# Mutations in a minibinder designed against a Comamonadaceae lysozyme

The target is a lysozyme from Comamonadaceae.

Target sequence: MAVTSAILAAWMLAEGFSAEPIIPTKGDVPTIGHGATHYEDGTRVRMDDPPITRQRAYDLAYNILDKTYAACVRKSLGETLVLPEEFGIAVDFAGQYGCAKWNSSSMRKKTQEGDYKGACHSYPLYKFSAGYDCSTPGNKRCGGVWARSLKREADCLKAQP

Starting binder sequence: DILELFRMNIDELVKYAREKLGFSDEEIEKVKKEAQEMLDEQEGLSDEEREENYRVALAAFVDEAAAARQ

Co-folded model of the target and the binder:
């Protein structure tokens, strides 16, 4: 399973673009380009790092998704068979929350147990940003975090036979 | 190269799909519809952000459709 152009596009659209380092939400780490928290050599993004071009941001997003997040999802699943759609959603999740969070997730566990629908239903558990419950009705802080979790569940369920 | 398509503007992507990849008008409209559907899931974007996100989505669906023909 590899990072496809659709996975990359979905990631880039969800993360937006910043030529300069930003902290997207209070309590988050710095990101640059399309939500990258680190560069290809593993060094972290710092707020005093120089700006990057859109071209560099595309390259960075692809390289990080492929070499970091797709790699850890593949490793965690081993020989477990998944649909391309399930793989893409998992990579998107790992990109947002990190490999450690994916590895410990109910989605990963249930997928390996063959409970693919149960895995889909686990995505909405991930609804917090800096301790705030983004599913809170009417909140203006992080409704996008909640919407993204619900979309992962919906897309995952749509892919099921 | 996947990243090369992400460098093209919308007119270049359509021309490339038609002339280099052999897409029919129907295939071009299909990928445009898919790109618009991906964009329609987003809110709060400026006009410039919407156009850029549409371009990125269009590049992705052109690439996916080209790969599926093999």
């Amino acid at each position: 399973m590899a990072v496809t152009s659709a996975i990359l596009a979905a990631w880039m659209l969800a993360e937006g673009f910043s030529a300069e380092p930003i902290i997207p939400t209070k309590g988050d780490v710095p990101t640059i380009g399309h939500g990258a928290t680190h560069y290809e050599d593993g060094t972290r993004v710092r707020m005093d790092d120089p700006p990057i071009t859109r071209q560099r941001a595309y390259d960075l997003a692809y390289n990080i998704l492929d070499k970091t997040y797709a790699a850890c999802v593949r490793k965690s699943l081993g020989e477990t068979l998944v649909l391309p759609e399930e793989f893409g959603i998992a990579v998107d999740f790992a990109g947002q929350y990190g490999c450690a969070k994916w590895n410990s997730s109910s989605m990963r566990k249930k997928t390996q147990e063959g409970d693919y629908k149960g895995a889909c239903h686990s995505y909405p558990l991930y609804k917090f940003s800096a301790g705030y419950d983004c599913s809170t009705p009417g909140n203006k802080r992080c409704g996008g975090v909640w919407a993204r979790s619900l979309k992962r569940e919906a897309d995952c369920l749509k892919a099921q036979p | 190269d996947i990243l090369e398509l992400f460098r093209m503007n919308i007119d270049e992507l359509v021309k490339y799909a038609r002339e280099k990849l052999g897409f029919s008008d129907e295939e071009i409209e299909k990928v445009k519809k898919e790109a618009q559907e991906m964009l329609d899931e987003q809110e709060g974007l400026s006009d410039e952000e919407r156009e850029e996100n549409y371009r990125v989505a269009l590049a992705a669906f052109v690439d996916e459709a080209a790969a599926a023909r093999q």

All structures and effects are computed rather than measured, with each effect drawn from a comparison of predicted interfaces.

## Step 1. Phe6Met

The starting binder is the first template. Its Phe6, in helix 1, rests against target Leu8, Met12 and Tyr58. The Phe6Met mutation is predicted to be inconsequential and is not kept. Met6 contacts only Tyr58 of these three, and the binder loses the salt bridge from Arg7 to target Asp59 and the backbone hydrogen bond from Ala60 to target Ser5. The contacts do not explain why these losses cost so little.

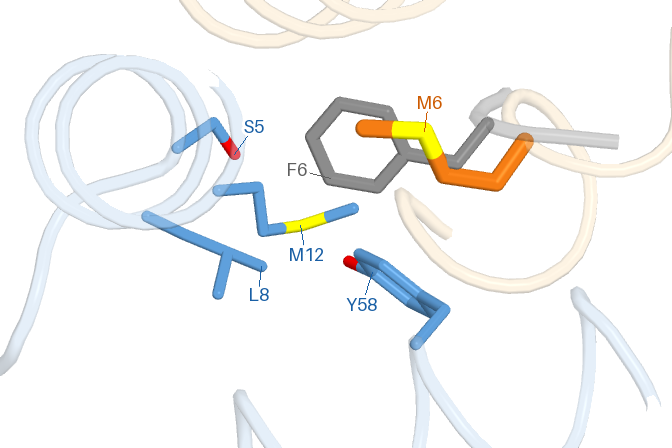
Phe6Met beside target Ser5, Leu8, Met12 and Tyr58, with the old side chain in gray, the new one in orange and target residues in blue. The close-ups each come from a single predicted structure, whose polar contacts are dashed; some don't hold up in repeat predictions, and the text doesn't count them.

## Step 2. Ile2Ala and Glu41Tyr

Binder Ile2, in helix 1, touches target Ser5, while Glu41, in helix 3, forms a salt bridge with target Lys151. Given Ile2Ala and Glu41Tyr, binding is expected to be greatly diminished, and the template stands. The variant cannot be placed reliably on the target. Alanine offers less packing surface and tyrosine lacks the negative charge, so either could be responsible.

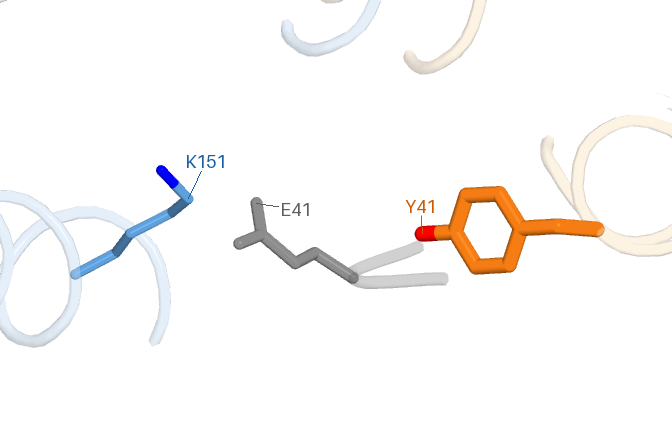
Glu41Tyr near target Lys151, with the variant superimposed on the template's pose.

## Step 3. Ile2Gln and Met38Ile

Binder Ile2 lies against target Ser5, and Met38, in helix 3, against target Leu13. If the binder takes on Ile2Gln and Met38Ile, its engagement is predicted to be severely impaired, so neither is retained. No dependable binding mode emerges. Glutamine may be too polar, or isoleucine may lack methionine's reach, but the two effects cannot be separated.

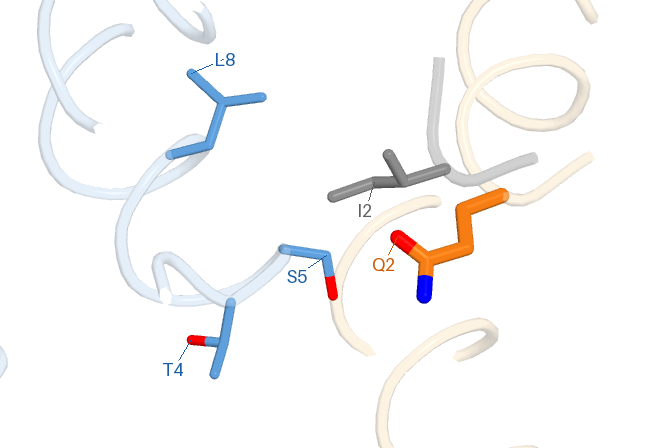
Ile2Gln near target Thr4, Ser5 and Leu8, with the variant overlaid on the template's pose.

## Step 4. Phe6Val

The ring of binder Phe6 spans target Leu8, Met12 and Tyr58. In the Phe6Val variant, the binder's modelled hold on the target is far weaker, and the template is unchanged. The bound arrangement becomes uncertain. Since methionine is tolerated here, an aromatic ring seems unnecessary. More likely, valine is too short for this hydrophobic patch, and its β-branching also suits a helix poorly.

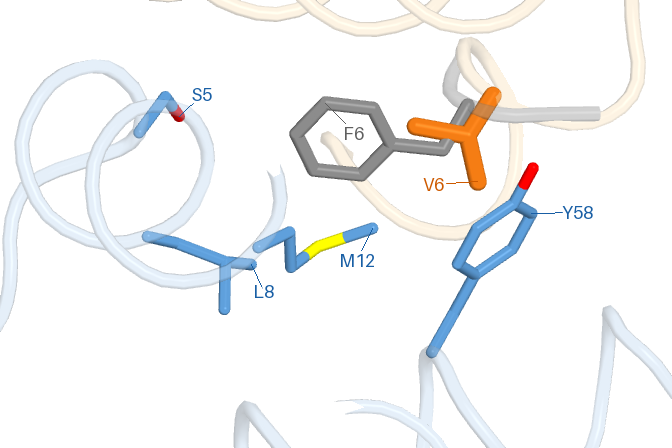
Phe6Val with target Ser5, Leu8, Met12 and Tyr58.

## Step 5. Ala60Pro

Binder Ala60, in helix 4, meets target Ser5 through packing and a backbone hydrogen bond. The computed effect of Ala60Pro is negligible, and alanine stays. Pro60 lacks the hydrogen bond but touches target Ser5, Ala6 and Ala9. Binder Ile2 gains contact with target Tyr62 and binder Val56 with target Met12, while binder Met38 and Gln42 let go of target Leu13. These gains and losses may roughly cancel.

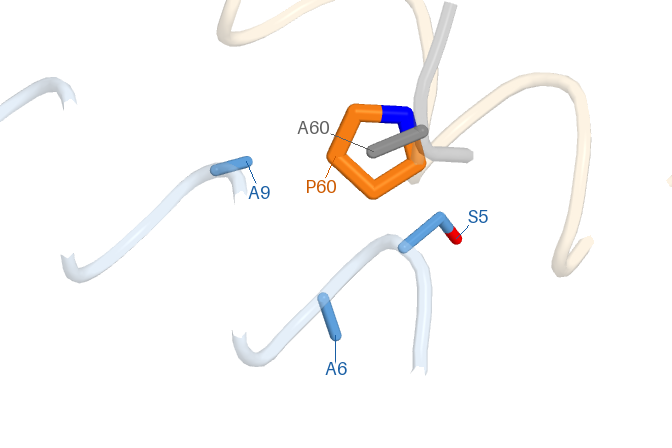
Ala60Pro with target Ser5, Ala6 and Ala9.

## Step 6. Leu3Tyr and Ala60Trp

Binder Leu3, in helix 1, contacts target Asp59 and Tyr62, and Ala60 sits against target Ser5. Given Leu3Tyr and Ala60Trp, expected binding is sharply diminished, and both are discarded. The prediction settles on no clear complex. Both mutations put a large ring where the chains already meet, so crowding at either site is plausible.

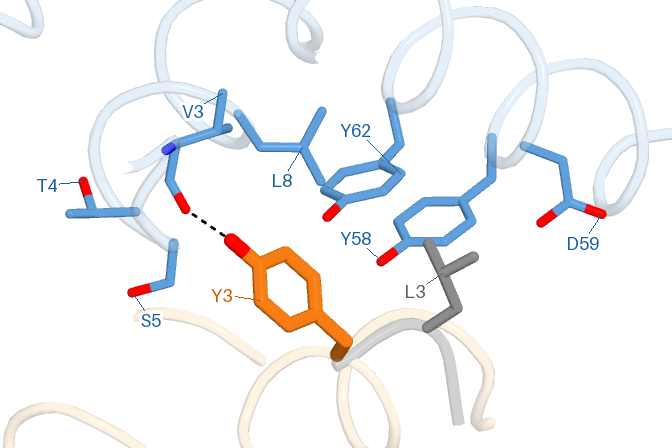
Leu3Tyr among target residues including Leu8, Tyr58, Asp59 and Tyr62.

## Step 7. Ile2Asn and Asn53Val

Binder Ile2 contacts target Ser5, and Asn53, in helix 4, leans on target Leu13. If the binder takes on Ile2Asn and Asn53Val, its modelled engagement is heavily impaired, and the template remains. The variant's placement is too uncertain to assign contacts. Lost hydrophobic surface at position 2 would fit steps 2 and 3 as well, but each of these variants carries a second mutation that could be the cause.

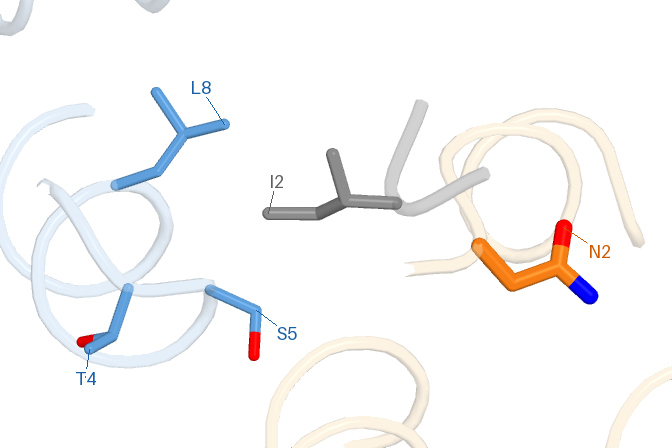
Ile2Asn near target Thr4, Ser5 and Leu8, with the variant set onto the template's pose.

## Step 8. Leu3Lys

Binder Leu3 lies across target Asp59 and Tyr62. In the Leu3Lys variant, the predicted hold on the target is weaker, so leucine is retained. Lysine could in principle pair with Asp59, but no trustworthy complex supports this. Leucine's compact nonpolar surface may matter more here than an added charge.

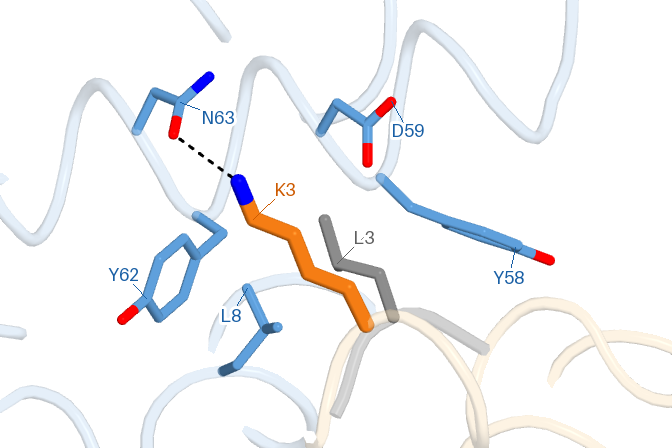
Leu3Lys with target Leu8, Tyr58, Asp59, Tyr62 and Asn63.

## Step 9. Met38Phe

Binder Met38 reaches from helix 3 to target Leu13. The Met38Phe mutation is predicted to be strongly detrimental and is dropped. The binder no longer has a well-defined position on the target. Both residues are hydrophobic, which points to shape: a rigid ring may not fit where a flexible chain does.

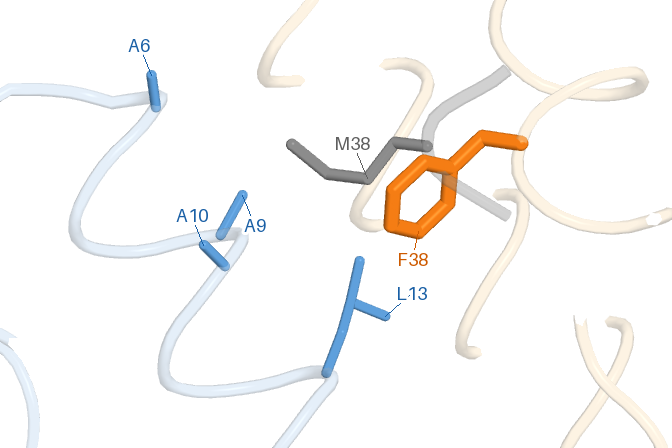
Met38Phe with target Ala6, Ala9, Ala10 and Leu13.

## Step 10. Val14Ile and Val56Ile

Binder Val14, in helix 2, has no consistent contact with the target, whereas Val56, in helix 4, touches target Ala9 and Leu13. Given Val14Ile and Val56Ile, binding is expected to improve, and this variant becomes the template. Ile14 still makes no lasting target contact, and Ile56 keeps the same partners. The added carbon may fill the interface more snugly at position 56 or steady the binder's fold at position 14, but neither mutation can be credited alone.

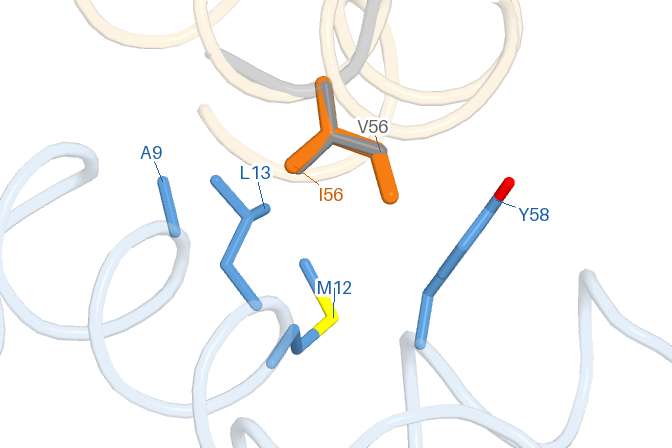
Val56Ile with target Ala9, Met12, Leu13 and Tyr58.

## Step 11. Phe6Met

In the new template, binder Phe6 still contacts target Leu8, Met12 and Tyr58. If the binder now takes on Phe6Met, its predicted engagement is enhanced, and the mutation is carried forward. Met6 touches both Met12 and Tyr58, and binder Ile2 picks up target Leu8, although binder Glu64 loses a hydrogen bond to target Ser5. The same mutation is neutral in step 1, so one or both new isoleucines may help methionine settle against this patch.

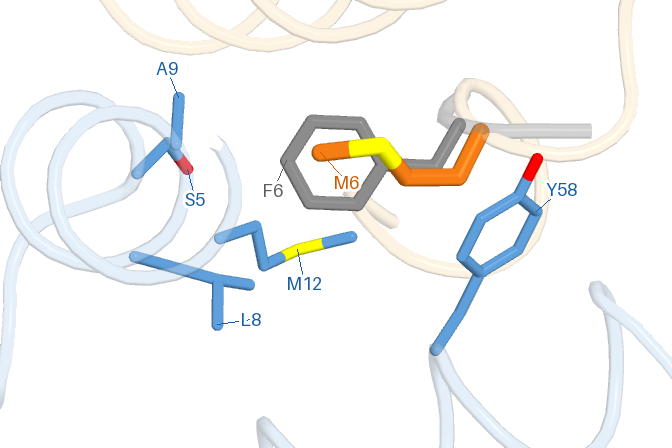
Phe6Met with target Ser5, Leu8, Ala9, Met12 and Tyr58.

## Step 12. Gln42Trp

Binder Gln42, in a loop, rests on target Leu13 and hydrogen-bonds to its backbone. In the Gln42Trp variant, the computed hold is much weaker, and glutamine stays. Trp42 touches target Leu13 and Ala14 but makes no such bond. The wider nonpolar contact apparently cannot replace an amide that satisfies the target's backbone.

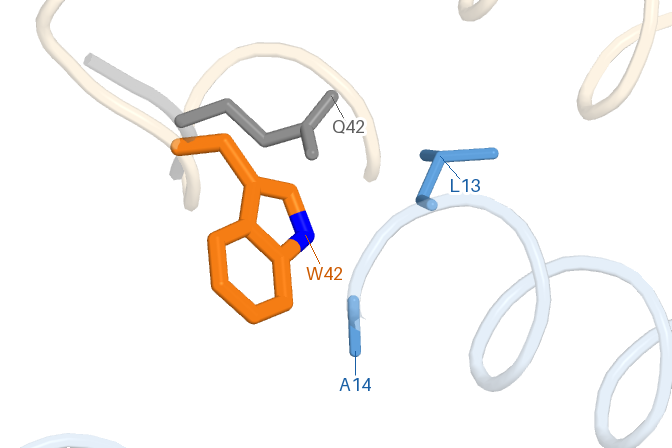
Gln42Trp with target Leu13 and Ala14.

## Step 13. Arg55Lys

Binder Arg55, in helix 4, hydrogen-bonds to target Tyr58. The Arg55Lys mutation is predicted to be beneficial and joins the template. Lys55 keeps the bond, and neighbouring binder Ile56 now also contacts Tyr58. Lysine's smaller charged tip may let the helix fit more closely around the tyrosine.

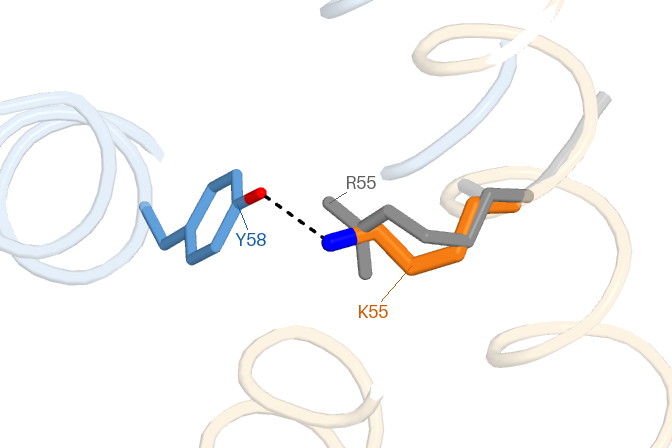
Arg55Lys with target Tyr58.

## Step 14. Gln42Phe and Asn53Leu

Binder Gln42 and Asn53 both touch target Leu13, and Gln42 also bonds to its backbone. Given Gln42Phe and Asn53Leu, expected binding falls steeply, and neither is adopted. No convincing bound structure results. Phenylalanine cannot supply the side-chain hydrogen bond, which echoes step 12, although the leucine may contribute too.

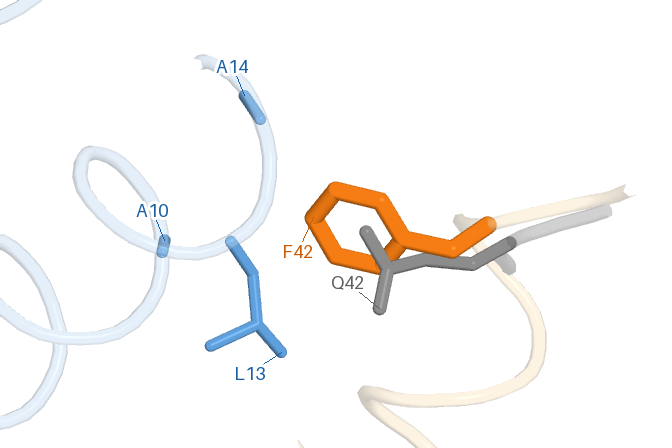
Gln42Phe near target Ala10, Leu13 and Ala14, with the variant superimposed on the template's pose.

## Step 15. Ile2Leu

In the current template, binder Ile2 contacts target Ser5, Leu8 and Tyr62. If the binder takes on Ile2Leu, its engagement is predicted to be impaired, so isoleucine remains. Leu2 keeps Ser5 and Leu8 but misses Tyr62, and binder Phe61 loses contact with target Ala6. As the two side chains are isomers, the position of the branch probably determines the fit.

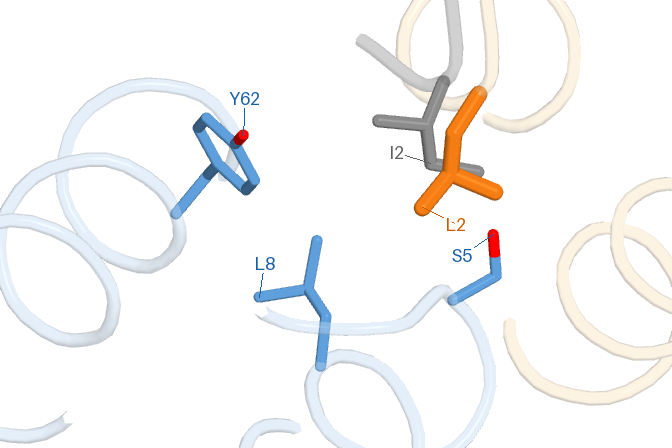
Ile2Leu with target Ser5, Leu8 and Tyr62.

## Step 16. Lys55Gln

Binder Lys55 donates a hydrogen bond to target Tyr58. In the Lys55Gln variant, the modelled hold is weaker, and the template keeps lysine. Gln55 only grazes the tyrosine. Arginine and lysine both make the bond, which suggests that it takes a longer, perhaps positively charged, donor.

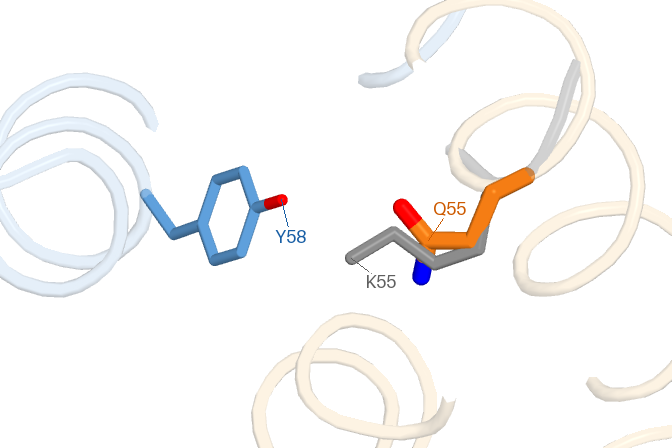
Lys55Gln with target Tyr58.

## Step 17. Ile56Asn

Binder Ile56 sits among target Ala9, Met12, Leu13 and Tyr58. The Ile56Asn mutation is computed to be highly detrimental and is not kept. The binder's placement becomes unreliable. Burying a polar amide in this largely hydrophobic patch probably sacrifices packing and leaves its hydrogen-bonding groups unsatisfied.

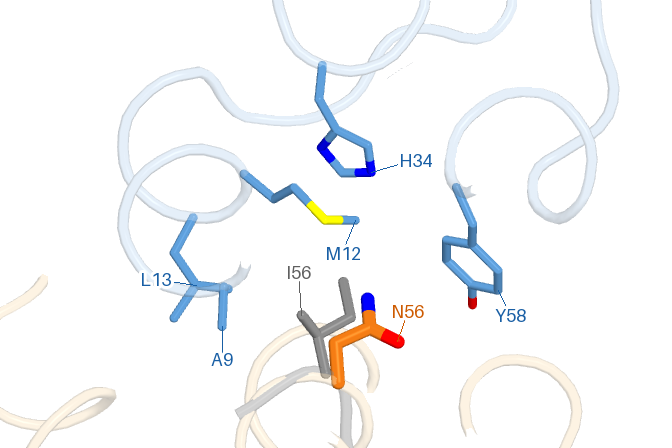
Ile56Asn near target Ala9, Met12, Leu13, His34 and Tyr58, with the variant overlaid on the template's pose.

## Final design and what the predictions favor

The best design is the template from step 13, carrying Phe6Met, Val14Ile, Arg55Lys and Val56Ile. It is predicted to bind far better than the starting binder, and its interface is modelled with confidence.

Final binder sequence: DILELMRMNIDELIKYAREKLGFSDEEIEKVKKEAQEMLDEQEGLSDEEREENYKIALAAFVDEAAAARQ

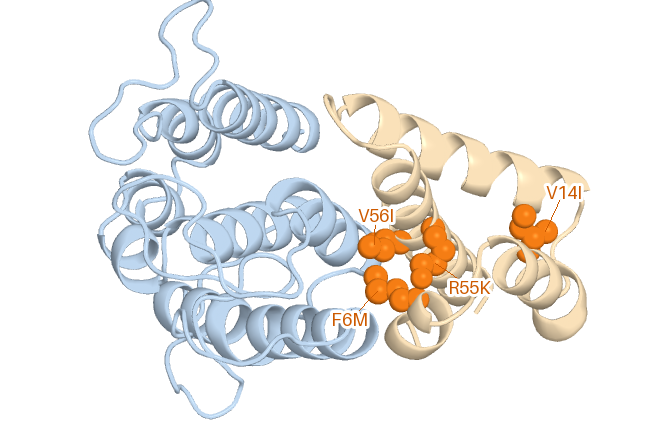
The final complex, with the target in pale blue, the binder in pale orange and the side chains that differ from the start as orange spheres.

The predictions favor closely fitted hydrophobic side chains over target Leu8, Ala9, Met12, Leu13, Tyr58 and Tyr62. On the binder, this means isoleucine rather than leucine at position 2, leucine at 3, flexible methionine at 38 and a branched nonpolar residue at 56, where isoleucine is favored as a pair with Ile14. Position 6 needs reach, and methionine surpasses phenylalanine only once that pair is present.

Around this core, the favored polar residues are binder Gln42, which bonds to the backbone of target Leu13, and binder Lys55, which bonds to target Tyr58. The final model also has salt bridges from binder Arg7 and Glu52 to target Asp59 and Arg54, respectively, and hydrogen bonds from binder Asp63 and Glu64 to the target's Thr4 to Ala6 stretch, although no step mutates these four binder residues.

The predictions disfavor aromatic bulk at binder positions 38 and 42, a short side chain at 6, lysine at 3, a shorter neutral donor at 55 and a polar residue at 56.